Designing a minibinder against a metal-sensitive transcriptional regulator

How can a small protein recognize a helical surface where nonpolar leucine, valine and alanine are mixed with serine and charged residues? This site on a metal-sensitive transcriptional regulator poses that problem for a 94-residue minibinder, since burying nonpolar surface is generally favorable, while burying polar groups without partners is costly. All structures and outcomes here are computed, and none is measured.

Target sequence: MTHDTAEVKRHPPASETSETGPAQGYLPHKENYLKRLRRIEGQVRGIARMIDEDKYCIDVLTQISAVNSALRSVALTLLDEHLGHCVSRAVAGGGAEAAAKLDEASAAIARLVRS

Starting binder: NKLEKAEEYYNKAIELYEEAKELKKNGDKKAFQTASEAFYLLLTAINILLGLKHARGSDKEIQRRTDELLDKALDVFDDFQNLVKEAKEDADNQ

Structure prediction before any mutation:
């Protein structure tokens, strides 16, 4: 169900352009995340340029490592805010939604541990 | 500072985990919520520790303590997760 209503997205009544996206732990800092990701995007374009200019392989690998480290830092920060958000909601509510969110968070942690 | 926070979350997680086991043993309906809180705290501690490990600070004692606590937290991860699942099943069957 990635976007079975692509046509729907193109005919927005005024209400469909609302900024009521899902409540996520990162929403208070969304601009900061976008700024960091745009910087990383520039770094990736720089790597492409280095390859186009036949730069030394090891220098390219060093830059790839820097991008990986920057992405991992963003991922850890994002998950930290998500867990803080989930703890607050679990304390307030509980139930089936809290269980599903906990399962998702545990899977995300497991992936970070293995990478 | 961050390491101290991770230790606090880990210790509280262990405390709530043991409390949840006792609640479950007694058929107390609070077992599911308590186990869930314990697991959330454990996950929070693990995430802080992963951040410390990634930062690779120069203080070798902090690195050693981080690795030690992370190992402890990972060692009990499945136990915490299983308790949540078991307590949820108990709640659903009542």
């Amino acid at each position: 169900m990635t976007h079975d209503t692509a046509e729907v997205k193109r005919h927005p009544p005024a209400s469909e352009t609302s900024e009521t996206g899902p409540a996520q732990g990162y929403l208070p800092h969304k601009e900061n995340y976008l700024k960091r990701l745009r910087r990383i995007e520039g770094q990736v374009r720089g790597i492409a340029r280095m390859i186009d200019e036949d730069k030394y392989c090891i220098d390219v690998l060093t830059q790839i490592s820097a991008v990986n480290s920057a992405l991992r830092s963003v991922a850890l920060t994002l998950l930290d805010e998500h867990l803080g958000h989930c703890v607050s909601r679990a304390v307030a509510g509980g139930g089936a939604e809290a269980a599903a969110k906990l399962d998702e968070a545990s899977a995300a942690i497991a992936r970070l541990v293995r990478s | 500072n961050k390491l101290e926070k991770a230790e606090e979350y880990y210790n509280k997680a262990i405390e709530l985990y043991e409390e949840a086991k006792e609640l479950k043993k007694n058929g107390d309906k609070k077992a599911f919520q308590t186990a869930s809180e314990a697991f959330y705290l454990l996950l929070t501690a693990i995430n802080i520790l992963l951040g410390l490990k990634h930062a690779r600070g120069s203080d070798k004692e902090i690195q050693r303590r981080t690795d030690e606590l992370l190992d402890k937290a990972l060692d009990v991860f499945d136990d915490f997760q299983n308790l949540v699942k078991e307590a949820k099943e108990d709640a659903d069957n009542q």

Each variant is made from and compared with the working design, the best so far, initially the starting binder. All mutations are in the binder.

1. What does Lys88Val, in helix 3, do? Predicted binding is greatly reduced. The binder's Lys88 rests against target Ala99, whereas the valine variant cannot be placed reliably on the target. A short, branched side chain may lack the reach of lysine, and it is also less favorable in a helix.

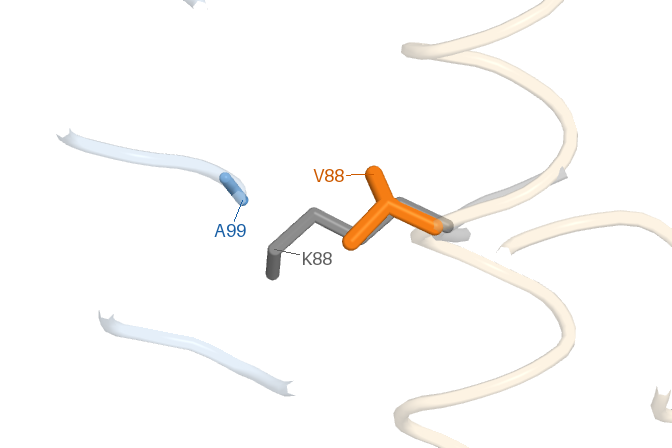
Lys88Val is laid onto the earlier design's pose near target Ala99, with the old side chain gray, the new one orange and the target blue. Throughout, dashed lines are the polar contacts of just the one model drawn; the discussion ignores those that don't recur across predictions.

2. How does Lys72Phe, also in helix 3, fare? It is inferior by the score. The binder's Lys72 has no steady contact with the target, and the variant yields no dependable complex, so contacts do not explain the loss.

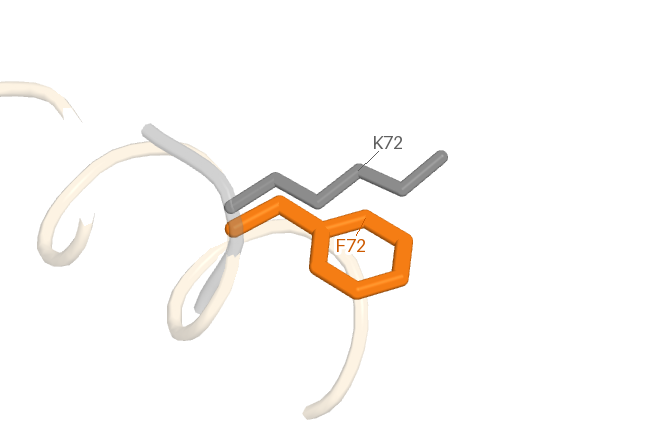
Lys72Phe is shown, with no target residue close enough to draw.

3. What follows from Leu43Tyr in helix 2? A large predicted loss follows. The leucine sits among target Leu83, Ala105, Ser106 and Ile109, and with tyrosine the binder's placement becomes uncertain. This mostly nonpolar patch may have trouble accommodating a rigid ring and its hydroxyl.

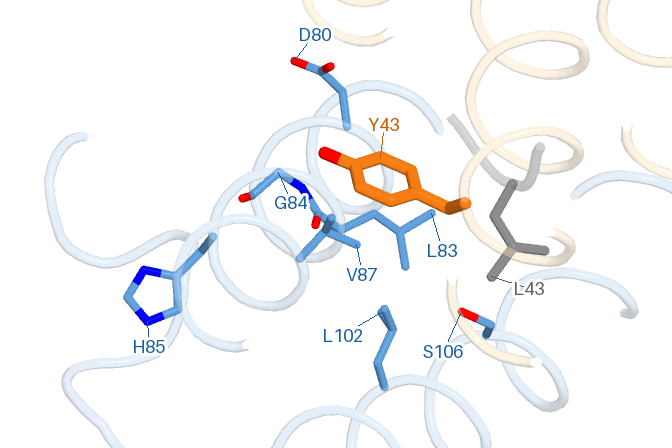
Leu43Tyr is shown with target residues including Leu83, Val87, Leu102 and Ser106.

4. What happens when Leu43Ile is paired with Lys88Gln? Predicted binding is sharply reduced, and no reliable arrangement emerges. Isoleucine branches closer to the backbone, which could spoil the fit near target Leu83 and Ile109, while glutamine shortens and neutralizes the side chain beside target Ala99. Either mutation could be responsible.

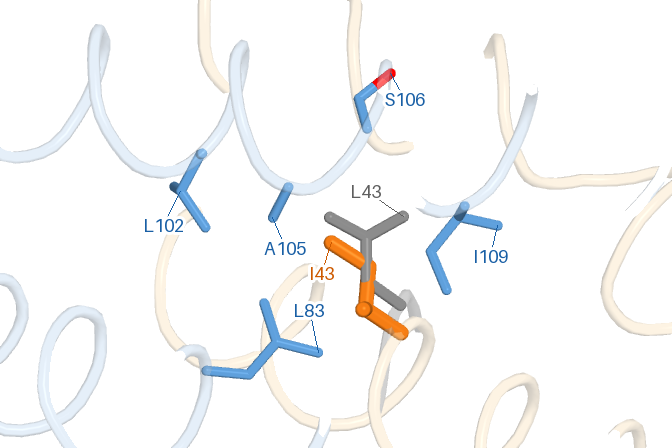
Leu43Ile is shown among target Leu83, Leu102, Ala105, Ser106 and Ile109.

5. How does Ala91His, near the end of helix 3, compare? It is far inferior by the score. The alanine makes no consistent target contact, and the histidine variant has no convincing docked position. The contacts leave this result unexplained.

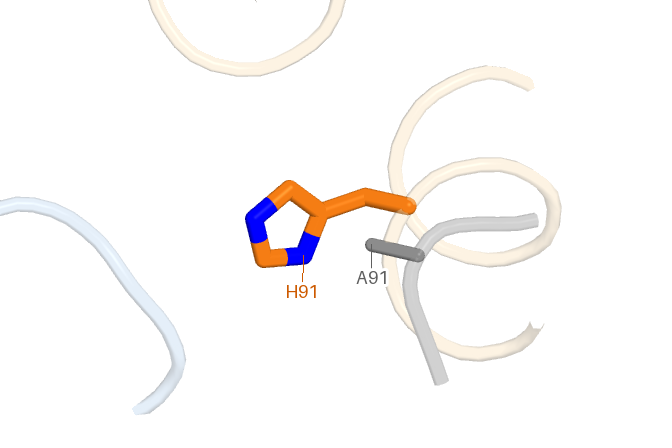
Ala91His is shown, with no target residue near enough to include.

6. What do Glu37Gln and Tyr40Arg do together in helix 2? They bring a predicted loss. The binder's Glu37 only grazes target Val91, but its Tyr40 lies against target Cys86, Val87, Ala90 and Leu102 and hydrogen-bonds to the backbone of Ala98 and Leu102. The variant has no trustworthy placement. Arginine may suit that nonpolar surface poorly, although its effect is not isolated.

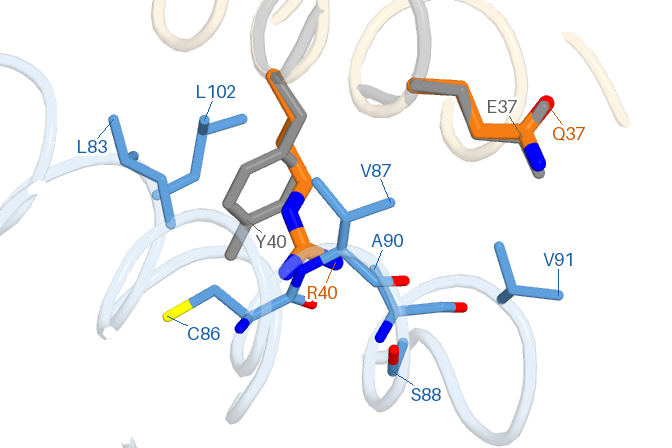
Tyr40Arg and Glu37Gln are laid onto the earlier design's pose near target residues including Val87, Val91 and Leu102.

7. What comes of Leu50Ile in helix 2 with Leu74Val in helix 3? Predicted binding is greatly reduced. Both leucines touch target Val113, and the binder's Leu50 also meets target Leu76; the variant cannot be docked with confidence. Both replacements remain nonpolar, suggesting that shape, reach or helix stability matters at one or both positions.

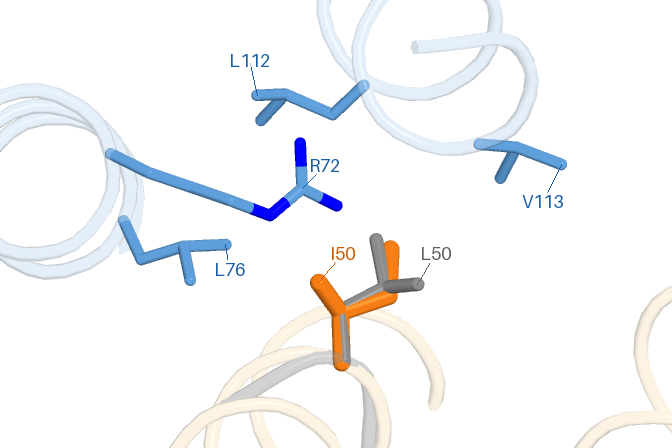
Leu50Ile is laid onto the earlier design's pose beside target Arg72, Leu76, Leu112 and Val113.

8. How do Phe32Leu and His54Asn, both in helix 2, fare? Predicted binding is essentially unchanged. Leucine keeps the phenylalanine's contact with target Ala99 and adds Ala96. Asparagine keeps the histidine's hydrogen bond to the backbone of target Ser69 and its contact with Arg72, adds a bond to the Ser69 side chain, and gives up Ser73 and Leu76. Elsewhere, binder Tyr40 gains packing against target Ala98, and binder Leu50 against target Leu112. The mutations may each be neutral or may cancel, and the starting binder remains the working design.

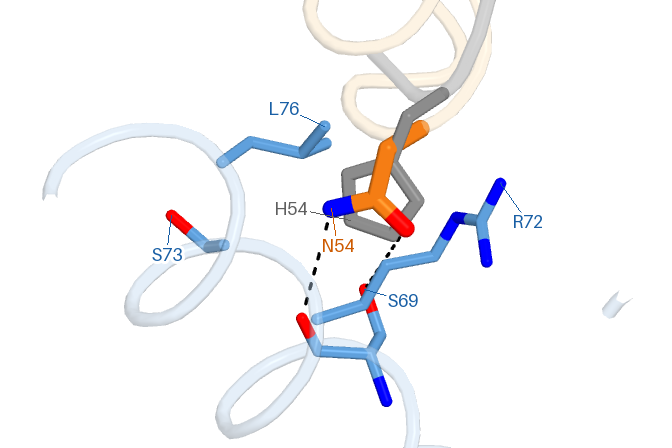
His54Asn is shown with target Ser69, Arg72, Ser73 and Leu76.

9. What is the effect of Tyr40Phe with His54Tyr? The pair is far inferior by the score, leaving no reliable complex. Phenylalanine lacks the hydroxyl with which tyrosine can bond to the target backbone, and the new tyrosine may crowd target Ser69 and Arg72. These possible causes cannot be separated here.

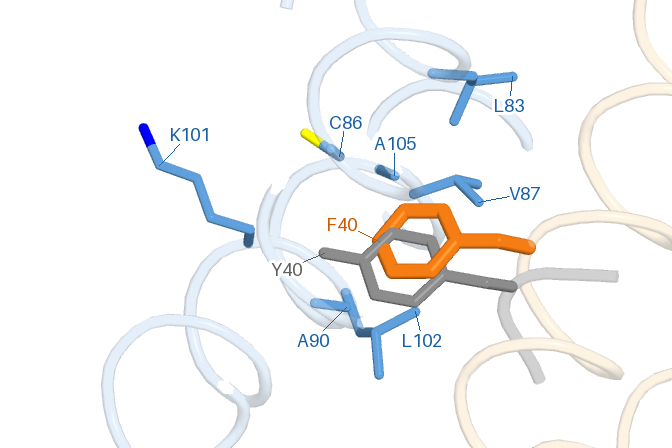
Tyr40Phe is shown with target residues including Cys86, Val87, Ala90 and Leu102.

10. What does Thr44Phe, in helix 2, do? It gives a large predicted gain and becomes the working design. Threonine only brushes target Leu83 and Val87, whereas phenylalanine presses against Leu83 and Arg10. The binder also shifts: its Gln33 now hydrogen-bonds to the backbone of target Val91, its Tyr40 trades target Cys86 and Leu102 for Leu83 and Ser88, and its Asn47 leaves target Ile109. Better nonpolar coverage of target Leu83 plausibly helps, as may the repositioning.

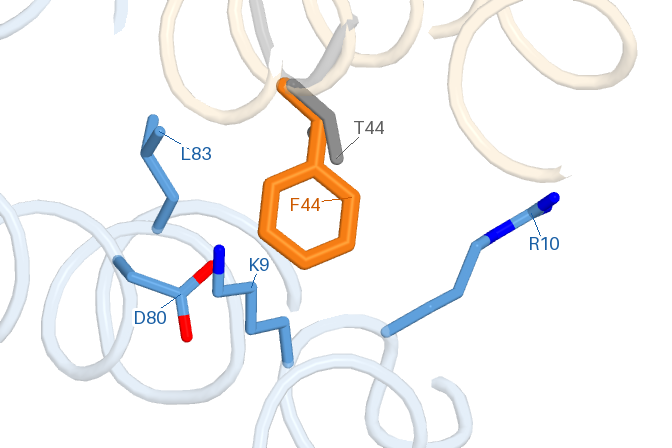
Thr44Phe is shown with the old binder laid onto the new pose, near target Lys9, Arg10, Asp80 and Leu83.

11. How does Lys2Arg in helix 1, combined with Leu43Ala, compare? Predicted binding is greatly reduced, and the binder's position becomes uncertain. Its Lys2 has no steady target contact, while its Leu43 lies against target Ser106 and Ile109. A gap left by alanine seems the likelier cause, though the pairing prevents a firm assignment.

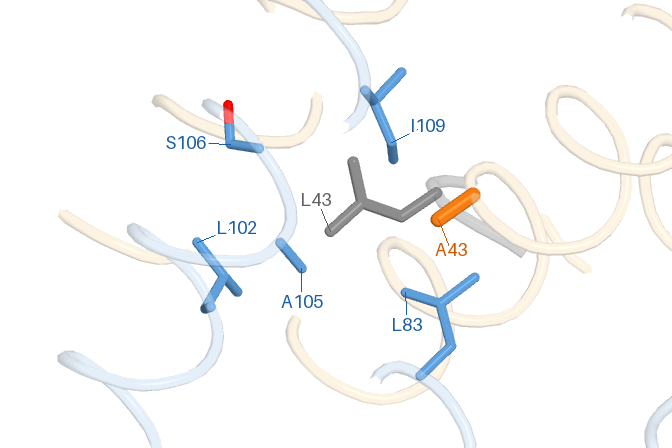
Leu43Ala is shown among target Leu83, Leu102, Ala105, Ser106 and Ile109.

12. What does His54Asn do by itself? Predicted binding is improved, and the mutation joins Thr44Phe in the working design. Asparagine again sheds contact with target Ser73 and Leu76, stays beside Arg72, and bonds to both the backbone and side chain of Ser69. Its compact amide appears to suit this polar spot. The neutral result in variant 8 could reflect the accompanying Phe32Leu or the absence of Thr44Phe.

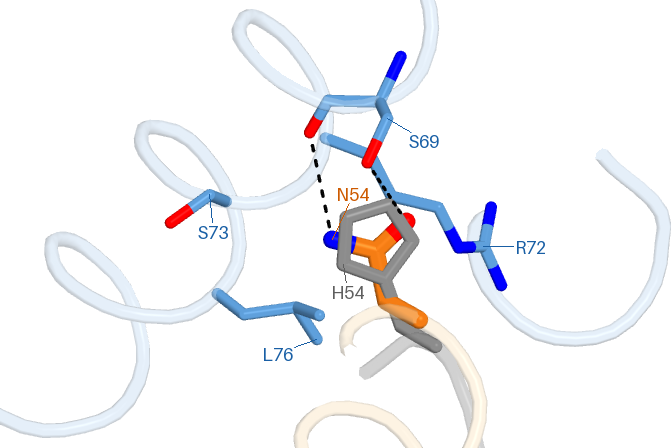
His54Asn is shown beside target Ser69, Arg72, Ser73 and Leu76.

13. What follows from Phe32Tyr? The variant is inferior by the score. Phenylalanine lies against target Gly95 and Ala98, but tyrosine only skims Gly95 and Ala99. Binder Gln33 and Tyr40 lose their hydrogen bonds to the backbone of target Val91 and Leu83, respectively. That same Tyr40 exchanges target Ser88 for Cys86 and Leu102, and binder Leu43 regains target Leu83. The added hydroxyl may keep the ring from settling against small residues, disturbing its neighbors.

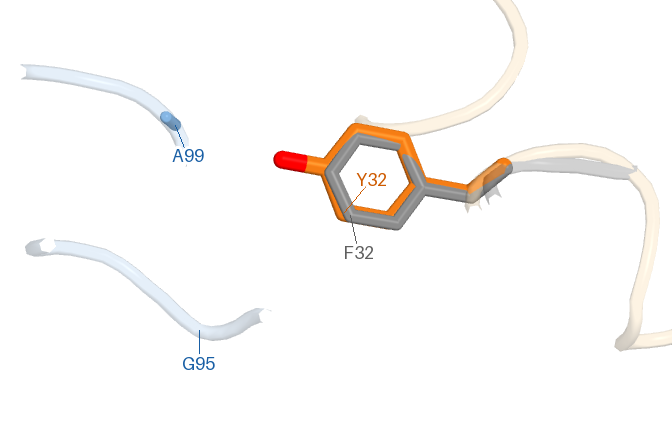
Phe32Tyr is shown with the old binder laid onto the new pose, near target Gly95 and Ala99.

14. What happens with Phe44Val in helix 2 and Gln81His in helix 3? The variant is superior by the score, and both mutations enter the working design. Valine preserves the phenylalanine's contact with target Leu83, suggesting that a smaller nonpolar group can serve there. Glutamine hydrogen-bonds to target Ser106, whereas histidine bonds to and rests against Asp103, whose carboxylate is a good acceptor. That pairing may help, but neither mutation can be credited alone.

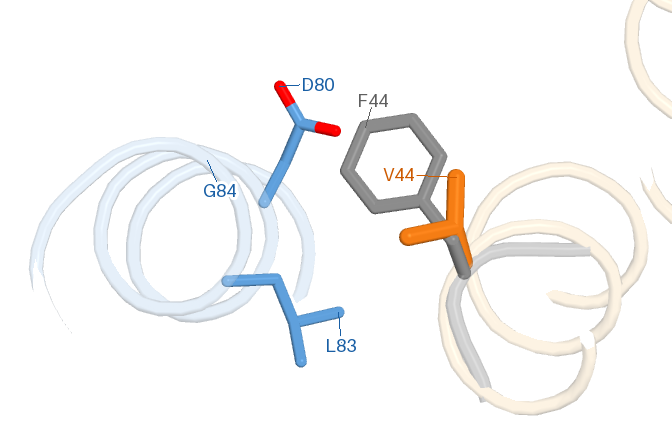
Phe44Val is shown with target Asp80, Leu83 and Gly84.

15. How does Asn47Ala, in helix 2, fare? Predicted binding is reduced. Asparagine hydrogen-bonds to the backbone of target Leu76 and contacts Leu79, Leu83 and Ile109, while alanine scarcely reaches Leu79 and Leu83. The binder shifts, its Asn54 meeting target Leu76 and its Ile46 losing target Ile109. Asparagine probably supplies both a polar anchor and filling that a methyl group cannot.

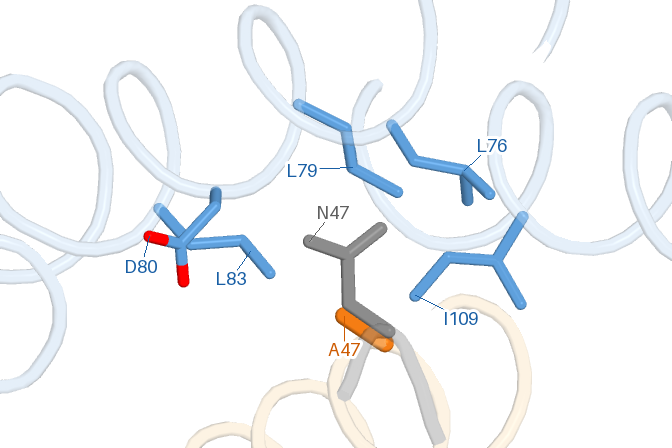
Asn47Ala is shown with target Leu76, Leu79, Asp80, Leu83 and Ile109.

16. What is the effect of Leu43Trp? It causes a large predicted loss. Leucine nestles among target Leu83, Ala105, Ser106 and Ile109, and the tryptophan variant finds no dependable placement. Taken with the tyrosine, isoleucine and alanine variants, this suggests a site that prefers leucine's particular size and shape.

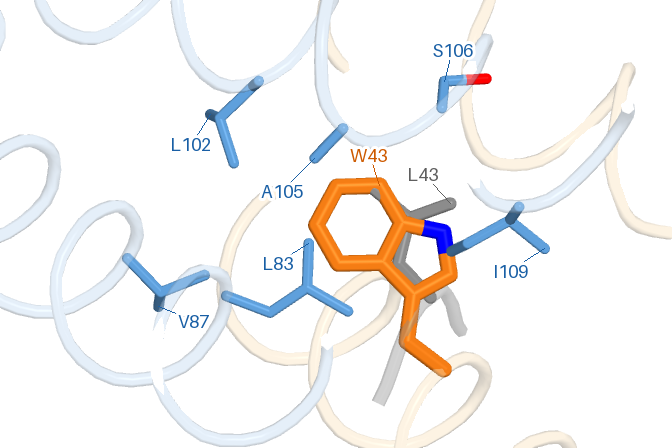
Leu43Trp is shown with target residues including Leu83, Ala105, Ser106 and Ile109.

The best design overall is variant 14, which carries Thr44Val, His54Asn and Gln81His relative to the start. Its predicted binding is greatly improved, and its interface is modelled with confidence.

Final binder: NKLEKAEEYYNKAIELYEEAKELKKNGDKKAFQTASEAFYLLLVAINILLGLKNARGSDKEIQRRTDELLDKALDVFDDFHNLVKEAKEDADNQ

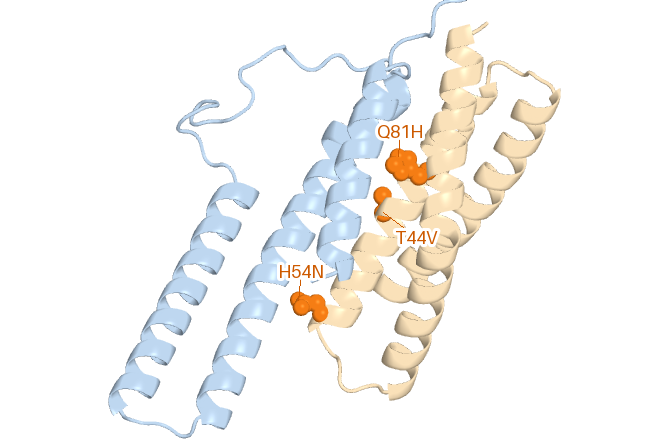
The whole final complex is shown with the target pale blue, the binder pale orange and side chains that differ from the start as orange spheres.

The predictions favor an interface carried by binder helix 2, with a nonpolar center. Binder Leu43 fits between target Leu83 and Ile109, valine or phenylalanine at position 44 covers target Leu83, and binder Phe39, Ile46 and Leu50 extend the packing. Binder Phe32 lies over the target's glycines and alanines, while binder Tyr40 offers both a ring and a hydrogen bond. Helix 3 adds support through Leu74, Phe77 and Lys88.

They also favor polar side chains with specific partners: binder Gln33 and Asn47 with the backbone of target Val91 and Leu76, binder Asn54 with target Ser69, and possibly binder His81 with target Asp103.

In the binder, they disfavor large rings at 43, tyrosine at 32, alanine at 47 and valine at 88, as well as Lys72Phe and Ala91His outside the steady contacts. Replacing Tyr40, Leu50 or Leu74, or putting isoleucine or alanine at 43, also looks risky, although that evidence comes only from paired mutations.